# Side-chain edits in a minibinder against a GreA/GreB family elongation factor

The target is a GreA/GreB family elongation factor, with the sequence: MKPTPTFCKSDYQFLRELILKSKNSTNTKEANQLSQELDRAVISKESELDSVIRINSIVTIEDVKAKKQMKIQIVLPSAADVKQSKISILAPLSVAIIGFKENDEVDWELPAGIKTLKVIAVDNSAVHHS

The starting binder has the sequence: MPSLEEIIEKFRRQMRAARELYRRQLRELEEGGGSEDAREFVFIFHLTMLIDAERQFRADLRELRQ

Structure prediction before any mutation:
């Protein structure tokens, strides 16, 4: 069963704006994929998102088959930085996992096939609260 | 507004950082007896980092031409 992504109202509105600005960029595929996820998303109160992957979340994910974990921070495109493991929200990996929560298993569709990723931990201490 | 030289230097830094991260992750797998599946995931993660760096580079160049 595919989990349903969750966003608060302000994150949802922000991501819709980001998608509109990205139409004429190299990220068109990922913007379309994110739009599809937003179309099916559940809107929740920000106080209910402590374990949900948001912009600026620090996330530990695991390739279930490989039993290999990676730790990343999802950031705005302008803040992306490989040395700090900060990955753009519009990167393929980011779009696959945004809005999901700890213990969710999500499918990441790749040319060579589907990888199942498990969300091991979400640290939202760096997430901006409005 | 960053110069062309600054944009190129940032890109070179990101590519170097990606290569260093990849080499470190591969070394860790070798020391821990990593599987072929784990090596594949590390490689795919590396490709994700390169794609992100290249897209940032192209976006910076696009902004400079405006």
């Amino acid at each position: 069963m595919k989990p349903t992504p969750t966003f608060c109202k302000s994150d949802y509105q922000f991501l819709r704006e980001l998608i509109l600005k990205s139409k004429n960029s190299t990220n068109t595929k990922e913007a379309n994929q994110l739009s599809q996820e937003l179309d099916r998303a559940v809107i929740s109160k920000e106080s209910e998102l402590d374990s949900v992957i948001r912009i600026n979340s620090i996330v530990t994910i695991e390739d279930v088959k490989a039993k290999k974990q990676m730790k990343i921070q999802i950031v705005l495109p302008s803040a992306a930085d490989v040395k700090q493991s900060k990955i753009s929200i519009l990167a393929p990996l980011s779009v696959a996992i945004i809005g999901f929560k700890e213990n969710d298993e999500v499918d990441w569709e790749l040319p060579a096939g589907i990888k199942t990723l498990k969300v091991i931990a979400v640290d939202n201490s760096a997430v901006h609260h409005s | 507004m960053p110069s062309l030289e600054e944009i190129i230097e940032k890109f070179r830094r990101q590519m170097r950082a990606a290569r260093e991260l990849y080499r470190r992750q591969l070394r860790e797998l070798e020391e821990g007896g990593g599987s072929e599946d784990a090596r594949e995931f590390v490689f795919i993660f590396h490709l994700t980092m390169l794609i992100d760096a290249e897209r940032q580079f192209r976006a910076d160049l696009r902004e400079l031409r405006q």

All structures and binding effects here are model predictions, and experiments might show something different.

## Gln41, Leu42 and Gly52

The first mutant of the binder has glutamine in place of Phe41, leucine in place of Val42 and glycine in place of Asp52, which together greatly hurt predicted binding. In the parent sequence, Phe41 lies against target Asp63, Lys68, Met70 and Leu117, Val42 meets target Met70, and Asp52 hydrogen-bonds to the backbone of target Ser88. The mutant cannot be placed reliably, so its contacts are unknown.

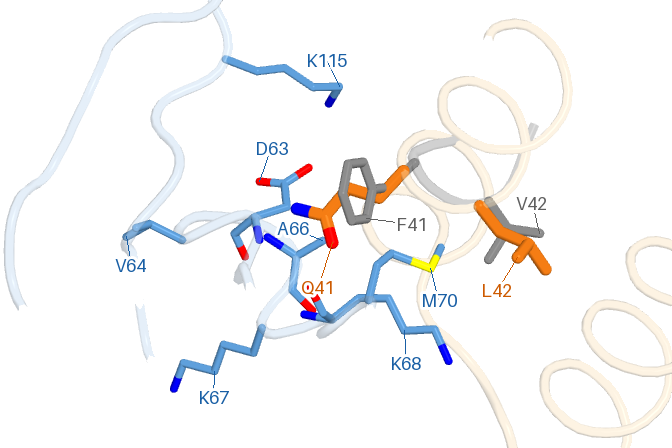
Gln41 and Leu42 overlaid on the parent pose near target Asp63, Lys68 and Met70, with old side chains gray, new ones orange and target residues blue. Only one of the repeated predictions is pictured each time, with dashes for its possible hydrogen bonds; the text goes by what most predictions agree on, which may be fewer bonds.

## Glu14 and His58

With glutamate in place of Gln14 and histidine in place of Arg58, binding is expected to decrease. Glu14 keeps the hydrogen bond to the backbone of target Val82 but brings a negative charge near target Asp81, which suggests repulsion. His58 loses only a glancing contact with target Thr26.

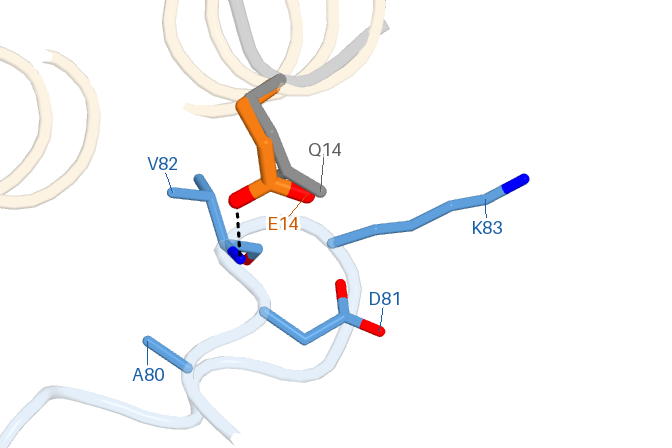
Glutamate in place of Gln14, beside target Asp81 and Val82.

## Lys25, Met45 and Ala48

The mutant with lysine in place of Gln25, methionine in place of Phe45 and alanine in place of Thr48 falls far below the parent sequence in predicted binding. No dependable complex emerges. The lost Phe45 ring covers hydrophobic target Met70, Ile72, Ile87 and Leu93 in the parent, although its contribution cannot be separated here.

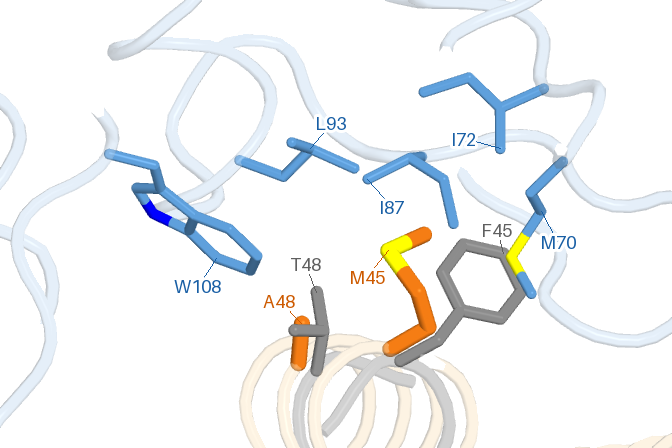
Binder Met45 and Ala48 near target Met70, Leu93 and Trp108.

## Ala44 and Phe49

Incorporating alanine in place of Ile44 and phenylalanine in place of Met49 is predicted to boost affinity. Ala44 still touches target Trp108 and Leu110, while binder Phe41 gains target Trp108 and Lys115, perhaps using the freed space. Phe49 retains target Val82 and Ile87 and also reaches Ser85. Both edits enter the parent sequence.

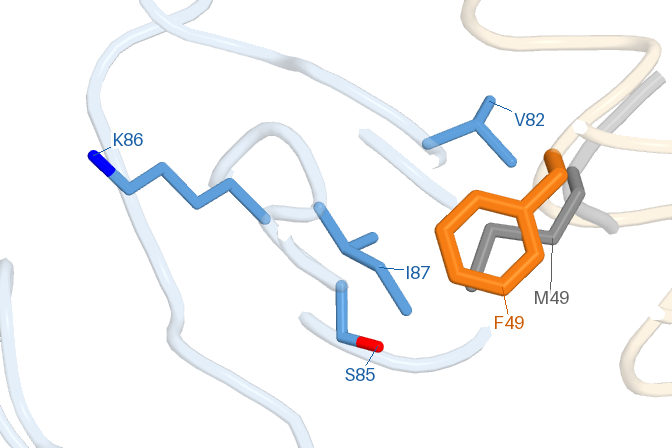
Phenylalanine in place of Met49, beside target Val82, Ser85 and Ile87.

## Trp14 and Leu41

Binding is modelled for tryptophan in place of Gln14 and leucine in place of Phe41, which hurt it severely. The edits remove both a glutamine that hydrogen-bonds to target Asp81 and Val82 and a widely engaged ring. No trustworthy arrangement shows what replaces them.

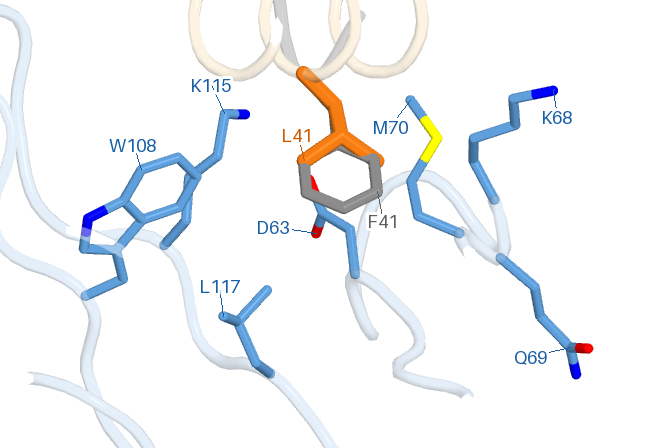
Leucine in place of Phe41, near target Met70, Trp108 and Leu117.

## Met21 and Val50

With methionine in place of Leu21 and valine in place of Leu50, binding is expected to increase. Leu21 only grazes target Val82, whereas the longer, flexible methionine rests against it, a plausible hydrophobic gain. Position 50 has no persistent target contact either way. Elsewhere, binder Asp52 gains target Ala91, and binder Gln14 loses its bond to target Asp81. Both edits are carried forward.

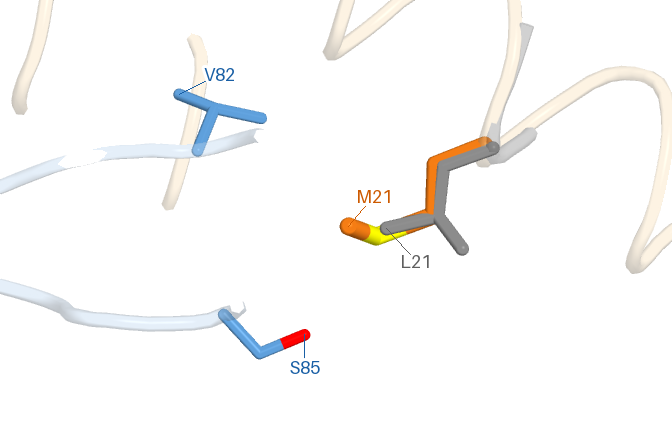
Methionine in place of Leu21, near target Val82 and Ser85.

## Leu41 and Tyr45

The mutant with leucine in place of Phe41 and tyrosine in place of Phe45 underperforms the parent sequence in computed binding. Tyr45 preserves the ring's contacts and adds a hydrogen bond to the backbone of target Lys71. Leu41, however, misses target Trp108 and Leu117, and binder Gln25 and Val42 leave target Met70, losses that may outweigh the new bond.

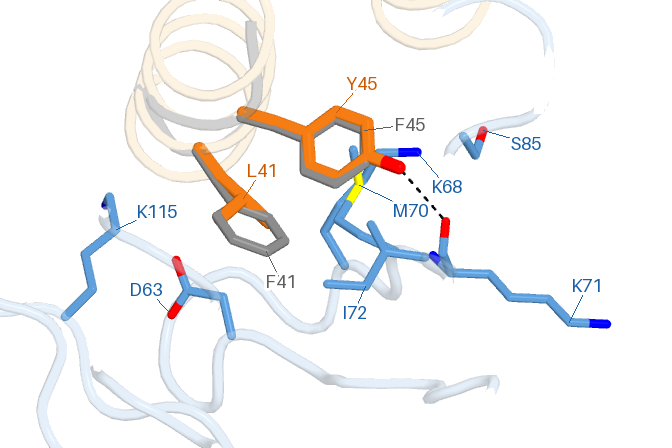
Binder Leu41 and Tyr45 near target Lys68, Met70 and Lys71.

## Trp21 and Arg41

Incorporating tryptophan in place of Met21 and arginine in place of Phe41 is predicted to reduce affinity sharply. The binding geometry is uncertain, but a positive charge may suit the site between target Lys68 and Lys115 poorly, and tryptophan may crowd target Val82.

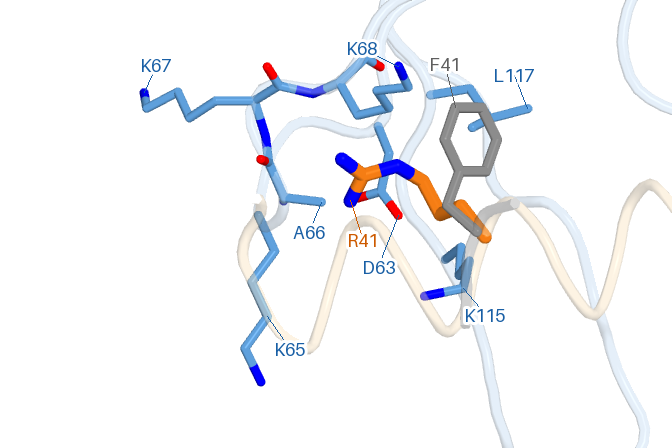
Arginine in place of Phe41, overlaid on the parent pose near target Asp63, Lys68 and Lys115.

## Leu41 and Trp62

Binding is computed for leucine in place of Phe41 and tryptophan in place of Arg62, which hurt it. Leu41 again fails to reach target Trp108 and Leu117, and binder Thr48 separates from target Leu93. Trp62 gives up only a marginal contact with target Asn24, so the missing ring at 41 is the likelier cause.

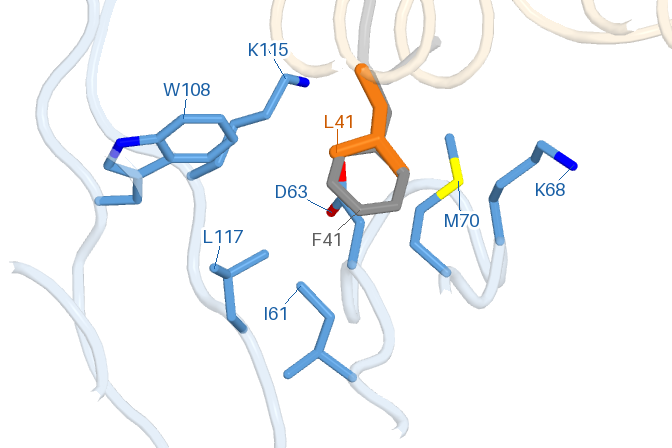
Leucine in place of Phe41, with target Asp63, Trp108 and Leu117.

## Ala48 and Ser55

With alanine in place of Thr48 and serine in place of Arg55, binding is expected to stay about level. Ala48 loses the hydrogen bond to the backbone of target Leu93 but touches that residue and target Trp108. Ser55 still bonds to target Asn27 while giving up target Thr26 and the salt bridge to Glu30. These polar contacts appear dispensable, but neither edit is kept.

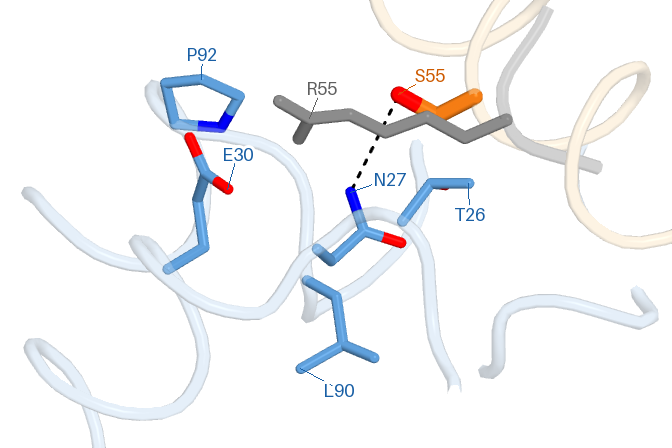
Serine in place of Arg55, near target Thr26, Asn27 and Glu30.

## Asp40 and Tyr48

The mutant with aspartate in place of Glu40 and tyrosine in place of Thr48 greatly underperforms the parent sequence in predicted binding. Without a reliable complex, explanations are tentative: the shorter acid may miss the salt bridge to target Lys115, and tyrosine may be too bulky beside target Leu93.

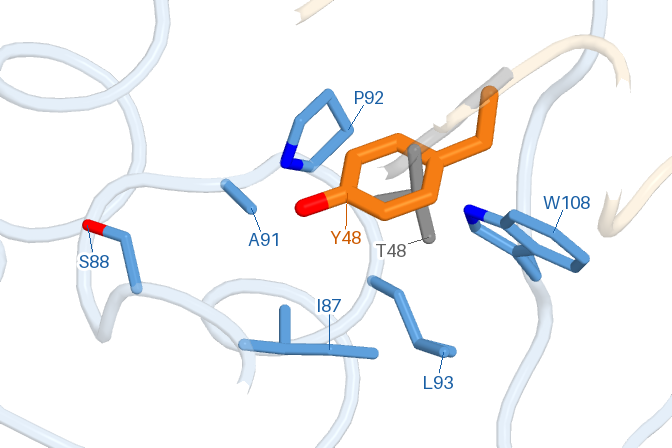
Tyrosine in place of Thr48, near target Pro92, Leu93 and Trp108.

## Glu44, Ser45 and Thr62

Incorporating glutamate in place of Ala44, serine in place of Phe45 and threonine in place of Arg62 is expected to reduce affinity greatly. Ser45 keeps target Met70 but loses Ile72 and Leu93, while Glu44 sets a charge against hydrophobic target Trp108 and Leu110. Either could be costly. Thr62 makes no lasting contact.

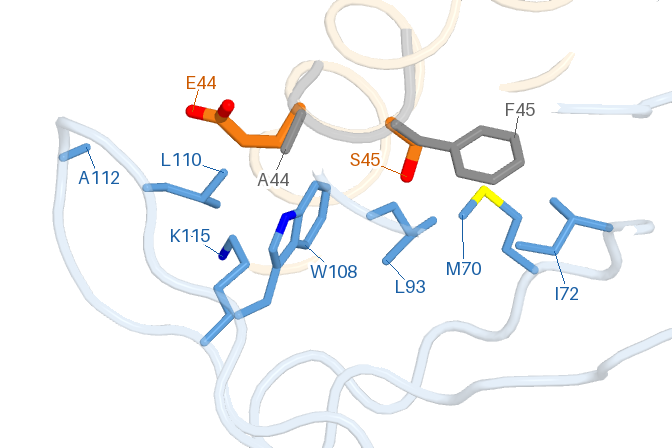
Binder Glu44 and Ser45 near target Met70, Trp108 and Leu110.

## His37, Trp45 and Val51

Binding is modelled for histidine in place of Asp37, tryptophan in place of Phe45 and valine in place of Ile51, which neither help nor hurt appreciably. Each keeps its target partners: Lys65 and Ala66 for His37, Pro92 for Val51, and Met70, Ile72 and Leu93 for Trp45. That patch apparently accommodates a larger ring. The parent sequence is unchanged.

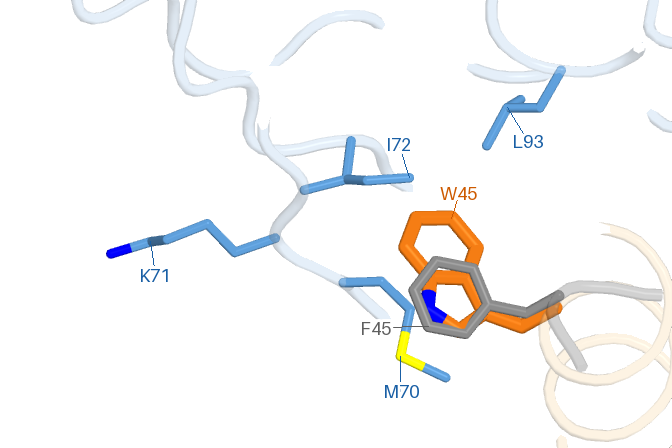
Tryptophan in place of Phe45, beside target Met70, Ile72 and Leu93.

## Gln45 and Ser55

With glutamine in place of Phe45 and serine in place of Arg55, binding is expected to decrease steeply. Gln45 loses target Ile72 and Leu93, and Ser55 has no stable partner. Since Ser55 is tolerated alongside Ala48, the polar residue at 45 is the more probable cause.

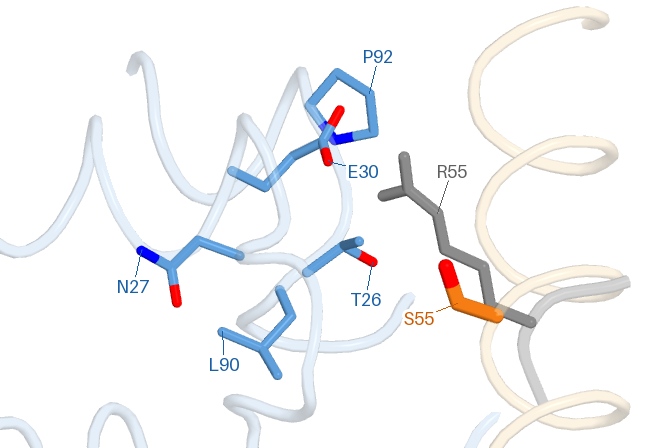
Serine in place of Arg55, with target Thr26, Asn27 and Glu30.

## Tyr41 and Asp45

The mutant with tyrosine in place of Phe41 and aspartate in place of Phe45 trails far behind the parent sequence in computed binding. Its placement is unresolved. Burying a charge against target Met70, Ile72 and Leu93 is probably unfavorable, and the effect of the added hydroxyl at 41 cannot be separated from this.

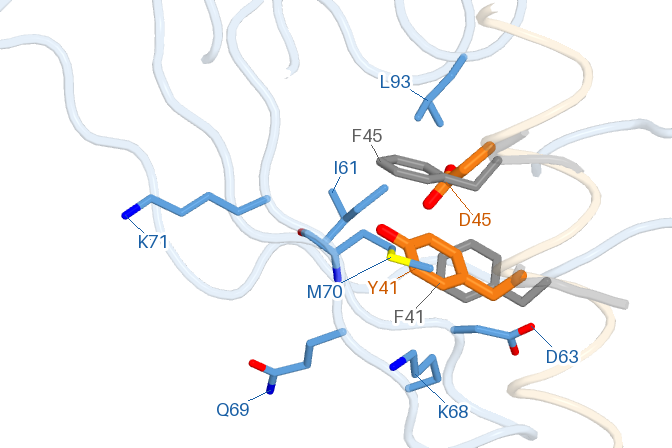
Binder Tyr41 and Asp45 overlaid on the parent pose near target Asp63, Met70 and Leu93.

## Asn25, Ala55 and Ile56

Incorporating asparagine in place of Gln25, alanine in place of Arg55 and isoleucine in place of Gln56 is predicted to boost affinity. Their own contacts do not explain why: Asn25 keeps target Met70, Ala55 forfeits arginine's polar bonds, and Ile56 only brushes target Pro77 and Ala80. The benefit may be indirect, as binder Phe49 gains target Ile72 and binder Asp52 adds a hydrogen bond to target Ser88. All three edits are retained.

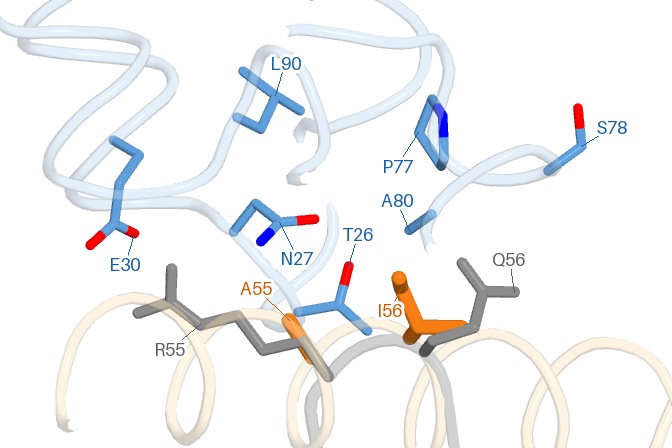
Binder Ala55 and Ile56 near target Asn27, Glu30, Pro77 and Ala80.

## Arg10, Ile45 and Ala48

Binding is computed for arginine in place of Lys10, isoleucine in place of Phe45 and alanine in place of Thr48, which leave it about the same. Arg10 forms new hydrogen bonds to the backbone of target Pro77 and Ala80. Ile45 keeps target Met70 but loses Ile72, and both Ile45 and Ala48 trade target Leu93 for Trp108. Gains and losses may cancel, and the edits are not adopted.

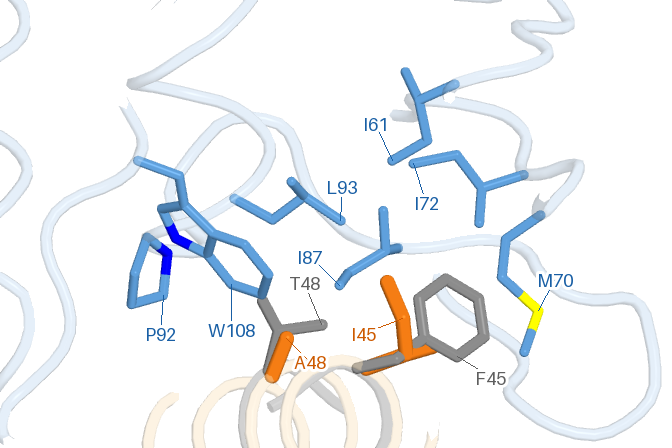
Binder Ile45 and Ala48 near target Met70, Leu93 and Trp108.

## Gln37, Ile52 and Met56

With glutamine in place of Asp37, isoleucine in place of Asp52 and methionine in place of Ile56, binding is expected to decrease greatly. Gln37 loses the salt bridge to target Lys65, Ile52 loses the hydrogen bonds to target Ser88, and binder Thr48 leaves target Leu93. New contacts from Ile52 to target Ile87 and from Met56 to target Ala80 apparently fail to compensate.

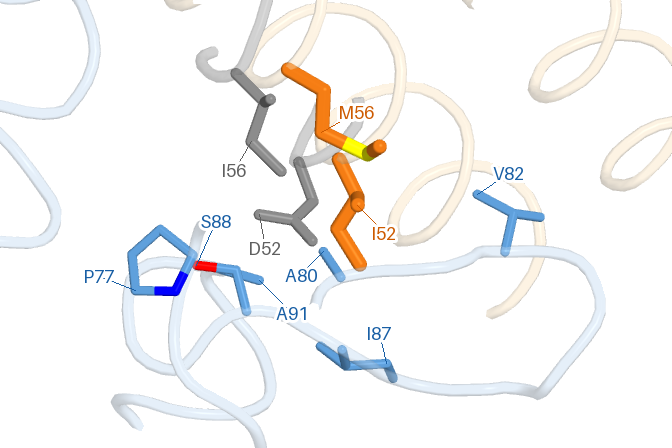
Binder Ile52 and Met56 near target Ala80, Ile87 and Ser88.

## What the target wants from a binder

The best design combines Met21, Asn25, Ala44, Phe49, Val50, Ala55 and Ile56, and is predicted to bind far better than the starting binder, with a confidently modelled interface.

Its sequence is: MPSLEEIIEKFRRQMRAAREMYRRNLRELEEGGGSEDAREFVFAFHLTFVIDAEAIFRADLRELRQ

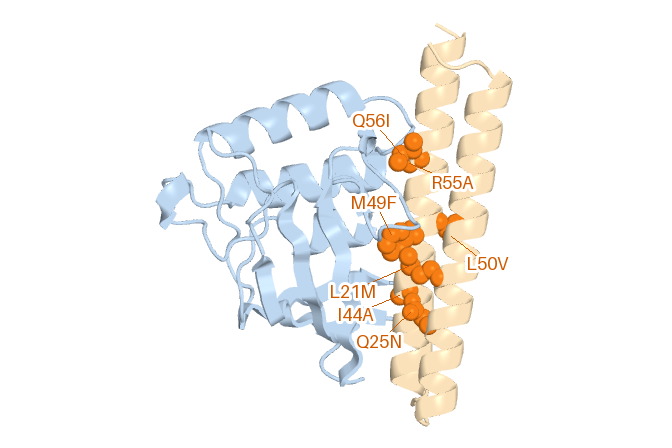
The final complex, with the target pale blue, the binder pale orange and side chains that differ from the start as orange spheres.

The predictions favor an aromatic core on the binder's second helix, although every mutant combines edits, so preferences at single positions are inferences. Phe41 spans the target surface around Met70, Trp108 and Leu117, and every mutant replacing it fares worse. Position 45 suits phenylalanine against target Met70, Ile72 and Leu93. Mutants with tryptophan or isoleucine there hold level, whereas those with serine, glutamine, aspartate, methionine or tyrosine decline. A small Ala44 paired with an aromatic Phe49 is favored, and position 48 accepts threonine or alanine.

Around this core, the predictions favor methionine at 21 beside target Val82, and aspartate at 52 to hydrogen-bond with target Ser88. The salt bridge from binder position 55 to target Glu30 appears unnecessary. The predictions argue against an acid at 14 near target Asp81, a bulky residue at 48, and charged side chains at 41, 44 or 45, where the binder covers the target's hydrophobic surface.